Minibinder design against a Streptomyces transcriptional repressor

An arginine projects from a helix of this Streptomyces transcriptional repressor, beside a nonpolar patch and a loop bearing proline and isoleucine. An 87-residue helical minibinder was modelled against that site. All structures and outcomes described here came from computation, not from experiment.

Target sequence: MGNLSSPPRGDVRPTDLRALLRRGGLRCTAARLLVLAVLGAPECHLSAAEIRAELPRIGSAVHHTTVYRTLDALTAVGLVHVVHGPGPTRYGITGEPHHHAVCQGCGGVSAVAAAHLAEAVRRIEELTGLRPDSSGSLMLFGLCGDCG

Starting binder sequence: SDADDFDLSFSKDERKLVKEILALVAEYDEVEEKGDEEAIKEYKKKFLKAVDELSEVIKNHGEDSPALKTLIRAVGSLYREAKEELQ

Modelled complex:
Amino acid sequence: MGNLSSPPRGDVRPTDLRALLRRGGLRCTAARLLVLAVLGAPECHLSAAEIRAELPRIGSAVHHTTVYRTLDALTAVGLVHVVHGPGPTRYGITGEPHHHAVCQGCGGVSAVAAAHLAEAVRRIEELTGLRPDSSGSLMLFGLCGDCG
Amino acid sequence: SDADDFDLSFSKDERKLVKEILALVAEYDEVEEKGDEEAIKEYKKKFLKAVDELSEVIKNHGEDSPALKTLIRAVGSLYREAKEELQ
């Protein structure tokens, strides 16, 4: 339990970042590549402030308003997704479908591959009539071992 | 404070090199879309040289910089691809 270390296909490797942007219909800009590089680990969900702290502070490409515009653009085309929980909104690279476990104590986010929860989701659909959209994910809130 | 980011660990020449690399990254798709084989070759040589110089800067800098690591990650696959294509 809680050993959900990576989403399927999980990591976005540096070799794929330009191709990712093009598949999303986005021009390759320095800001977009840098933000994706920061988010490139499969378990990585960071706030905008945490992302900005990892960026080079050289030139306007990394100004804080550019980071928000970049995250908005990446989210709008589905290359990045958001996770809401305690504290600031966190962003992660969209990969294989997955769900999130969020610690209410520390704000930590763990990914759960959707394949592991397929039967549970199906049963929720049967019981509620709610159909998840193609990008929908479950959010499970609780306390991690360190906070519990 | 004059709209410039201040990473005081970088010299003026080092900051210029990083700006050059970021500009080259931004041009990559446009250069390839034009399909001018000689322009693509010249662009990739320039890109590879700039990244090689950055790698030397990182070695000589002596400090571990998250920003430089991020830049290297962002360009690493592009670098390998360009190097293989120029052979």

The arginine, target Arg18, initially formed salt bridges with binder Asp29, Glu32 and Glu81. The binder's first and third helices covered the patch at target Ala30, Leu33 and Leu34, while its Phe10, Val18 and Lys19 lay against target Ile58. A script chose each trial's mutations and applied them to the current lead, beginning with the starting binder.

Trial 1. Changing leucine 22 to methionine, glutamate 33 to glutamine, serine 77 to alanine and leucine 78 to methionine made the modelled interface deteriorate sharply. Binder Leu22 had rested on target Ala30, and Leu78 on target Arg18, while the other two contributed little contact. Flexible methionines may have fitted less snugly, but the variant had no reliable pose in which to check this.

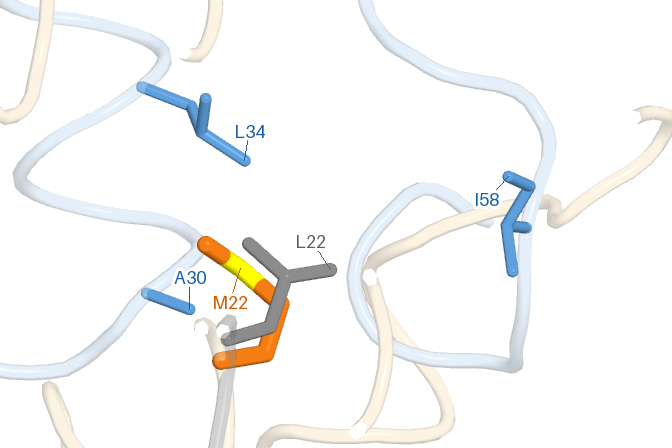
Leucine 22 to methionine, overlaid on the earlier pose near target Ala30, Leu34 and Ile58, with the old side chain gray, the new one orange and target residues blue. In every panel, a dashed line is a polar contact in that particular model; some don't hold up in repeat predictions, and the text doesn't count them.

Trial 2. With leucine 22 to phenylalanine, aspartate 29 to glutamine, leucine 71 to asparagine and alanine 74 to glutamine, computed binding fell steeply. Binder Asp29 had paired with target Arg18 and Arg22, and Leu71 and Ala74 had covered target Leu34. Removing that charge while making the nonpolar face polar probably hurt, although the uncertain placement left no single mutation accountable.

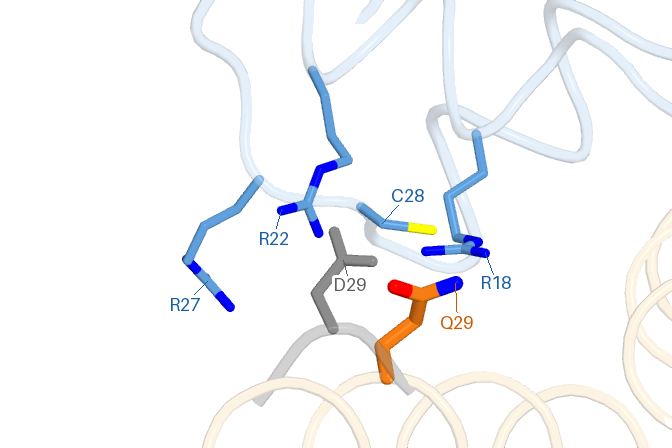
Aspartate 29 to glutamine, overlaid on the earlier pose near target Arg18, Arg22 and Cys28.

Trial 3. The variant carrying lysine 19 to asparagine and alanine 67 to leucine was expected to be a weaker binder. Binder Lys19 had lain against target Ile58, and Ala67 against target Pro56. Asparagine offers less carbon surface than lysine, and leucine may have crowded the target loop, but no dependable pose emerged.

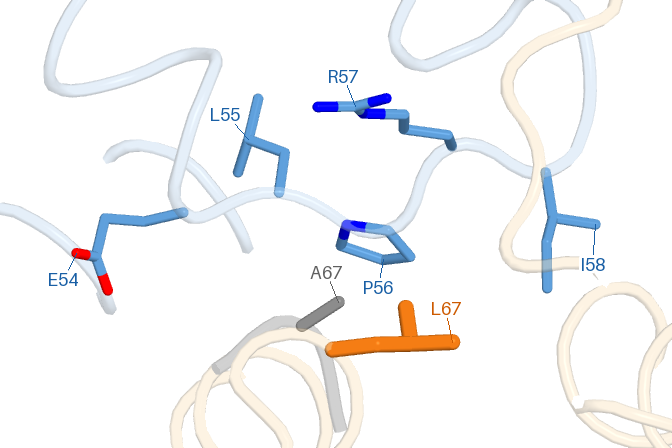
Alanine 67 to leucine, overlaid on the earlier pose beside target Leu55, Pro56 and Ile58.

Trial 4. Lysine 44 to alanine, threonine 70 to isoleucine, arginine 73 to aspartate and serine 77 to glycine were predicted to destabilize the complex greatly. Binder Lys44 had no lasting target contact and the others only grazed the surface, so the old contacts did not explain the loss of a defined pose. Glycine might have loosened the binder's third helix.

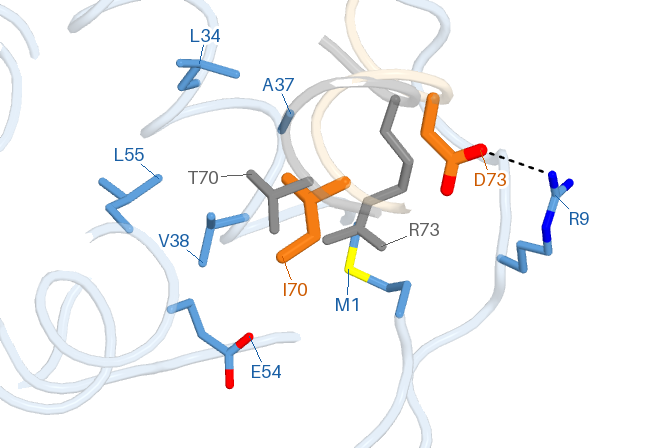
Threonine 70 to isoleucine and arginine 73 to aspartate, near target Leu34, Ala37, Val38 and Glu54.

Trial 5. Computed binding went down with aspartate 5 to valine and leucine 71 to isoleucine. The binder shifted, and its residue 5 moved from target Arg57 to Pro56. Ile71 did not keep the leucine's contact with target Leu34, perhaps because it branches closer to the backbone. Binder Phe6 reached target Gly59, among other gains, but Ala74 left target Leu33 and Val18 left target Ile58.

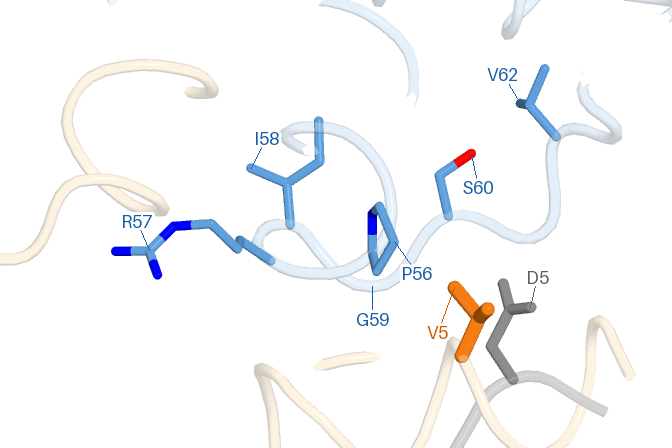
Aspartate 5 to valine, beside target Pro56, Arg57 and Ile58.

Trial 6. Aspartate 5 to serine, together with threonine 70 to tyrosine, gave what was expected to be a much weaker binder. Binder Asp5 had touched target Arg57, and Thr70 had skimmed target Leu34, Ala37, Val38, Glu54 and Leu55. A large ring may have been awkward there, though the model could not place the variant with confidence.

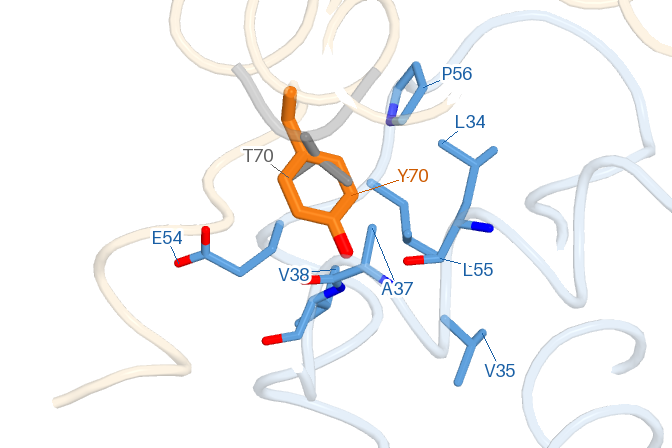
Threonine 70 to tyrosine, overlaid on the earlier pose near target Ala37, Val38 and Glu54.

Trial 7. After glutamate 33 to lysine and serine 77 to aspartate, the modelled interface deteriorated badly. Neither binder residue had been a firm contact, yet the variant found no settled position. Repulsion was a plausible cause, since Asp77 would lie near target Asp16 and Lys33 near the target's arginines. The starting binder remained the current lead.

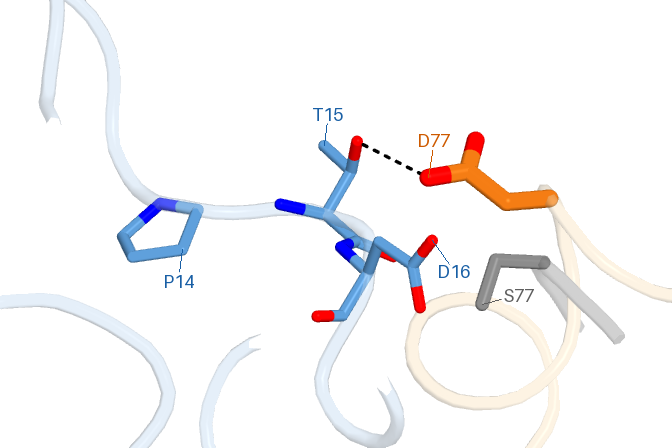
Serine 77 to aspartate, near target Pro14, Thr15 and Asp16.

Trial 8. Leucine 22 to lysine and alanine 26 to asparagine were predicted to stabilize the complex greatly. Binder Lys22 kept the contact with target Ala30 and added a hydrogen bond to the backbone of target Pro56. Asn26 bonded to the backbone of target Ala30, where alanine had made no steady contact, and binder Val25 gained target Thr29. These directional bonds probably helped fix the first helix in place. Both mutations were carried forward in the current lead.

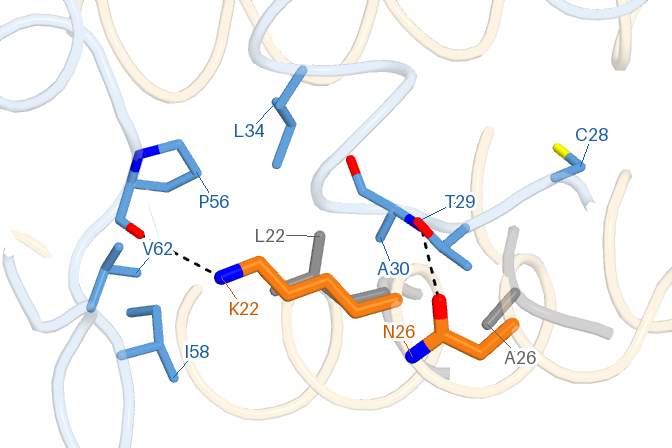
Leucine 22 to lysine and alanine 26 to asparagine, near target Thr29, Ala30 and Pro56.

Trial 9. Computed binding dropped sharply on changing glutamate 32 to arginine and glutamate 33 to alanine. In the current lead, binder Glu32 paired with target Arg18 and Glu33 with target Arg27. Removing both acids and presenting a positive charge to those arginines probably explained why no credible pose remained.

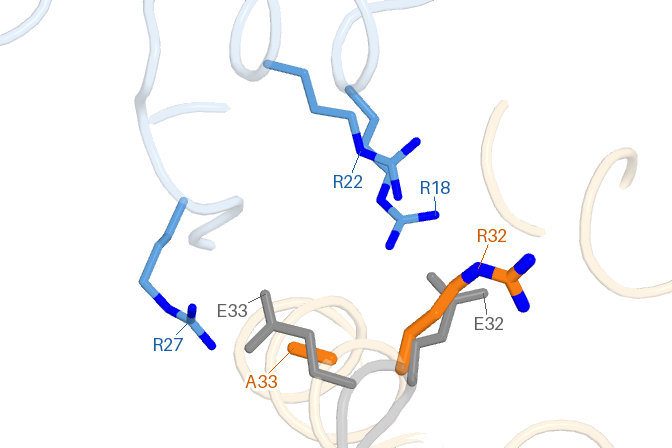
Glutamate 32 to arginine and glutamate 33 to alanine, overlaid on the earlier pose near target Arg18, Arg22 and Arg27.

Trial 10. The pairing of alanine 74 to valine with glutamate 81 to lysine was expected to bind far more weakly. Binder Ala74 had nestled against target Leu33 and Leu34, and Glu81 had formed a salt bridge with target Arg18. Valine may have been too bulky and lysine repelled by the arginine, but the placement was too uncertain to tell.

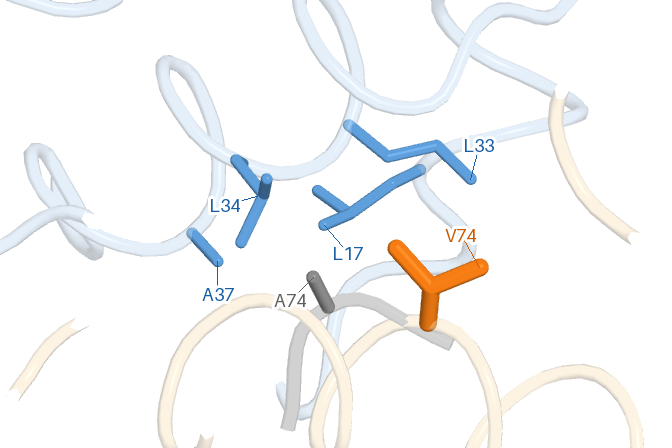
Alanine 74 to valine, overlaid on the earlier pose beside target Leu33, Leu34 and Ala37.

Trial 11. Tyrosine 28 to alanine and leucine 71 to glutamine caused a large deterioration in the modelled interface. Binder Tyr28 had leaned on target Arg18, and Leu71 on target Leu34. The variant lacked a trustworthy pose, plausibly because it gave up both an aromatic support for the arginine and a nonpolar partner for the leucine.

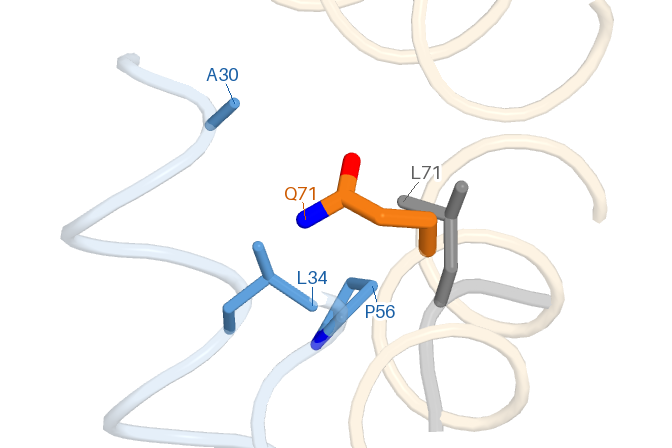
Leucine 71 to glutamine, overlaid on the earlier pose near target Ala30, Leu34 and Pro56.

Trial 12. Serine 55 to methionine and lysine 59 to tyrosine left computed binding essentially unchanged. Both lay on the binder's second helix, where Ser55 had only brushed target Leu4. Neither replacement made a lasting contact, consistent with positions outside the main interface, and they were not kept.

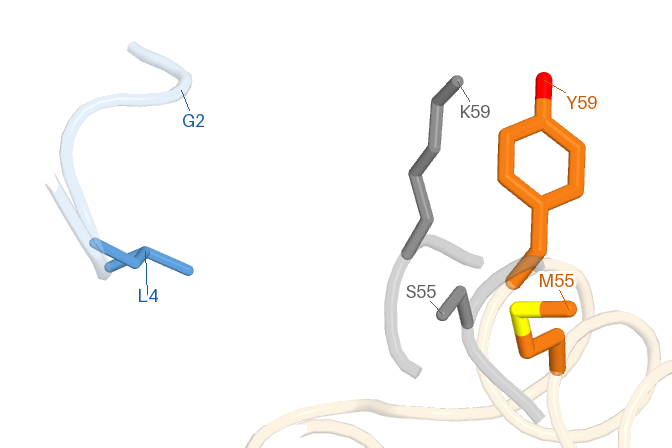
Serine 55 to methionine and lysine 59 to tyrosine, with target Gly2 and Leu4.

Trial 13. With glutamate 32 to glutamine and alanine 74 to glycine, the complex was predicted to be strongly destabilized. Glutamine kept the size of binder Glu32 but lacked its charge for target Arg18. Glycine removed the methyl group that had met target Leu33 and Leu34. Either loss could have left the binder without a clear pose.

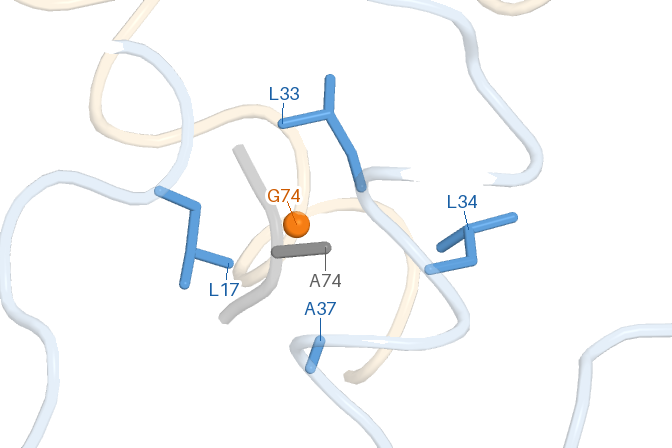
Alanine 74 to glycine, near target Leu17, Leu33 and Leu34.

Trial 14. Asparagine 26 to serine, glutamate 33 to aspartate, arginine 73 to lysine and arginine 80 to alanine lowered computed binding. The binder adopted a different pose, with residue 73 pairing with target Asp11 and residue 80 moving from target Ser5 to Arg18. Binder Asp33 preserved the salt bridge to target Arg27. However, the hydrogen bonds from binder Asn26 and Arg73 to the backbones of target Ala30 and Ala37 were gone, which may have outweighed the new contacts.

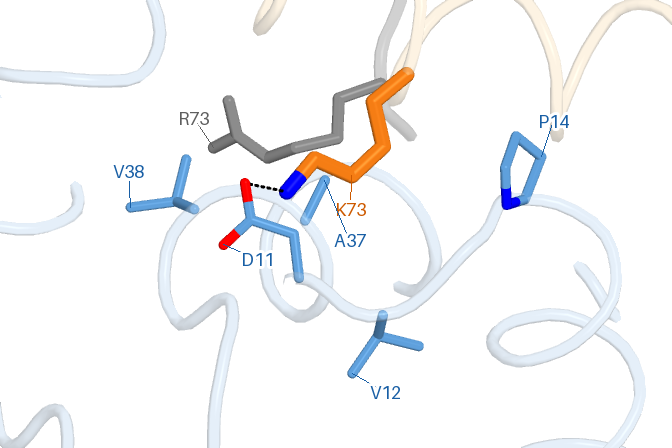
Arginine 73 to lysine, near target Asp11, Ala37 and Val38.

Trial 15. The modelled interface improved with lysine 22 to phenylalanine, glutamate 30 to aspartate, proline 66 to arginine and alanine 67 to serine. Binder Phe22 gave up the lysine's hydrogen bond but spread across target Ala30, Leu34, Pro56 and Ala61, a nonpolar surface suited to a ring. Asp30 and Arg66 formed new salt bridges with target Arg27 and Glu54, respectively. Ser67 added target Leu55 to its contact with Pro56, while binder Phe10 lost that proline. All four mutations entered the current lead and shared the credit. Phe22 had also appeared in trial 2, suggesting that the accompanying changes mattered.

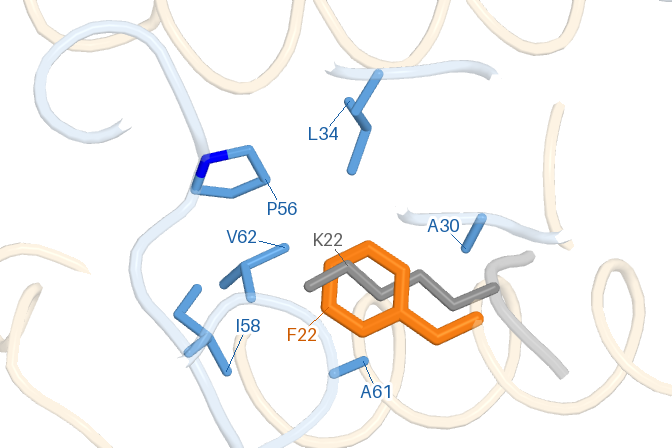
Lysine 22 to phenylalanine, among target Ala30, Leu34, Pro56 and Ala61.

Trial 16. A much weaker binder was predicted from phenylalanine 6 to leucine, valine 25 to asparagine, tyrosine 28 to arginine and leucine 78 to methionine. Binder Phe6 had been peripheral, but Val25 had covered target Thr29 and Ala30, and both Tyr28 and Leu78 had supported target Arg18. No convincing pose formed, possibly because polar and positive groups had replaced close packing.

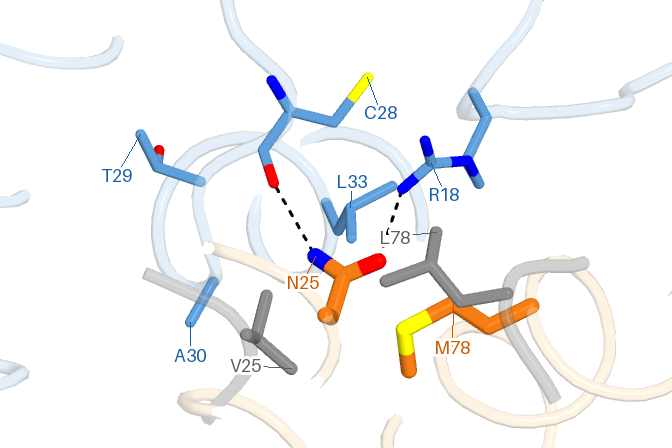
Valine 25 to asparagine and leucine 78 to methionine, near target Arg18, Cys28, Thr29 and Ala30.

Trial 17. Phenylalanine 6 to aspartate, arginine 15 to tyrosine, serine 67 to isoleucine and threonine 70 to tyrosine sent computed binding far down. Binder Asp6 made no steady contact, and Tyr15 stayed on target Ile58. Tyr70 gained packing on target Ala37, Val38 and Glu54, exchanging a hydrogen bond to the Glu54 backbone for one to its side chain. Yet Ile67 only grazed the target loop, and binder Lys19 and Phe22 lost target Ile58 and Pro56, respectively. Added bulk may have pushed that loop away.

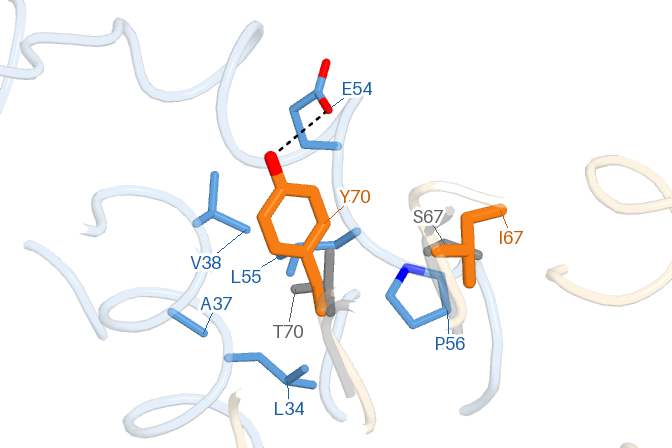
Threonine 70 to tyrosine and serine 67 to isoleucine, near target Val38, Glu54, Leu55 and Pro56.

The best design overall came from trial 15. It carried Phe22, Asn26, Asp30, Arg66 and Ser67, had a confidently modelled interface, and was expected to bind far more strongly than the starting binder.

Final binder sequence: SDADDFDLSFSKDERKLVKEIFALVNEYDDVEEKGDEEAIKEYKKKFLKAVDELSEVIKNHGEDSRSLKTLIRAVGSLYREAKEELQ

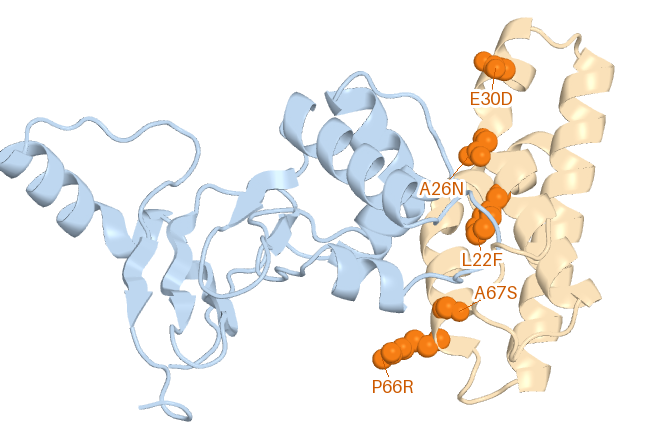
The final complex, with the target pale blue, the binder pale orange and side chains differing from the start as orange spheres.

The predictions favored an acidic face opposite the target's arginines. Binder Asp29, Glu32 and Glu81 paired with target Arg18, which Tyr28 and Leu78 supported, while binder Asp30 and Glu33 met target Arg27. A positive charge found a partner elsewhere, with binder Arg66 facing target Glu54.

Over target Ala30, Leu33 and Leu34, the models favored a close nonpolar fit from binder Phe22, Val25, Leu71 and the small Ala74, with Asn26 bonding to the target backbone. Beside the target loop from Glu54 to Ile58, they favored compact side chains at binder positions 67 and 70, with Phe10, Arg15, Val18 and Lys19 covering target Ile58.

Because no mutation was tested alone, each of these preferences remained an inference. The predictions argued against neutralizing or reversing the acids around target Arg18, replacing binder Leu71 or Ala74, enlarging binder residues 67 and 70 with bulky nonpolar groups, or placing an acid at binder position 77 beside target Asp16.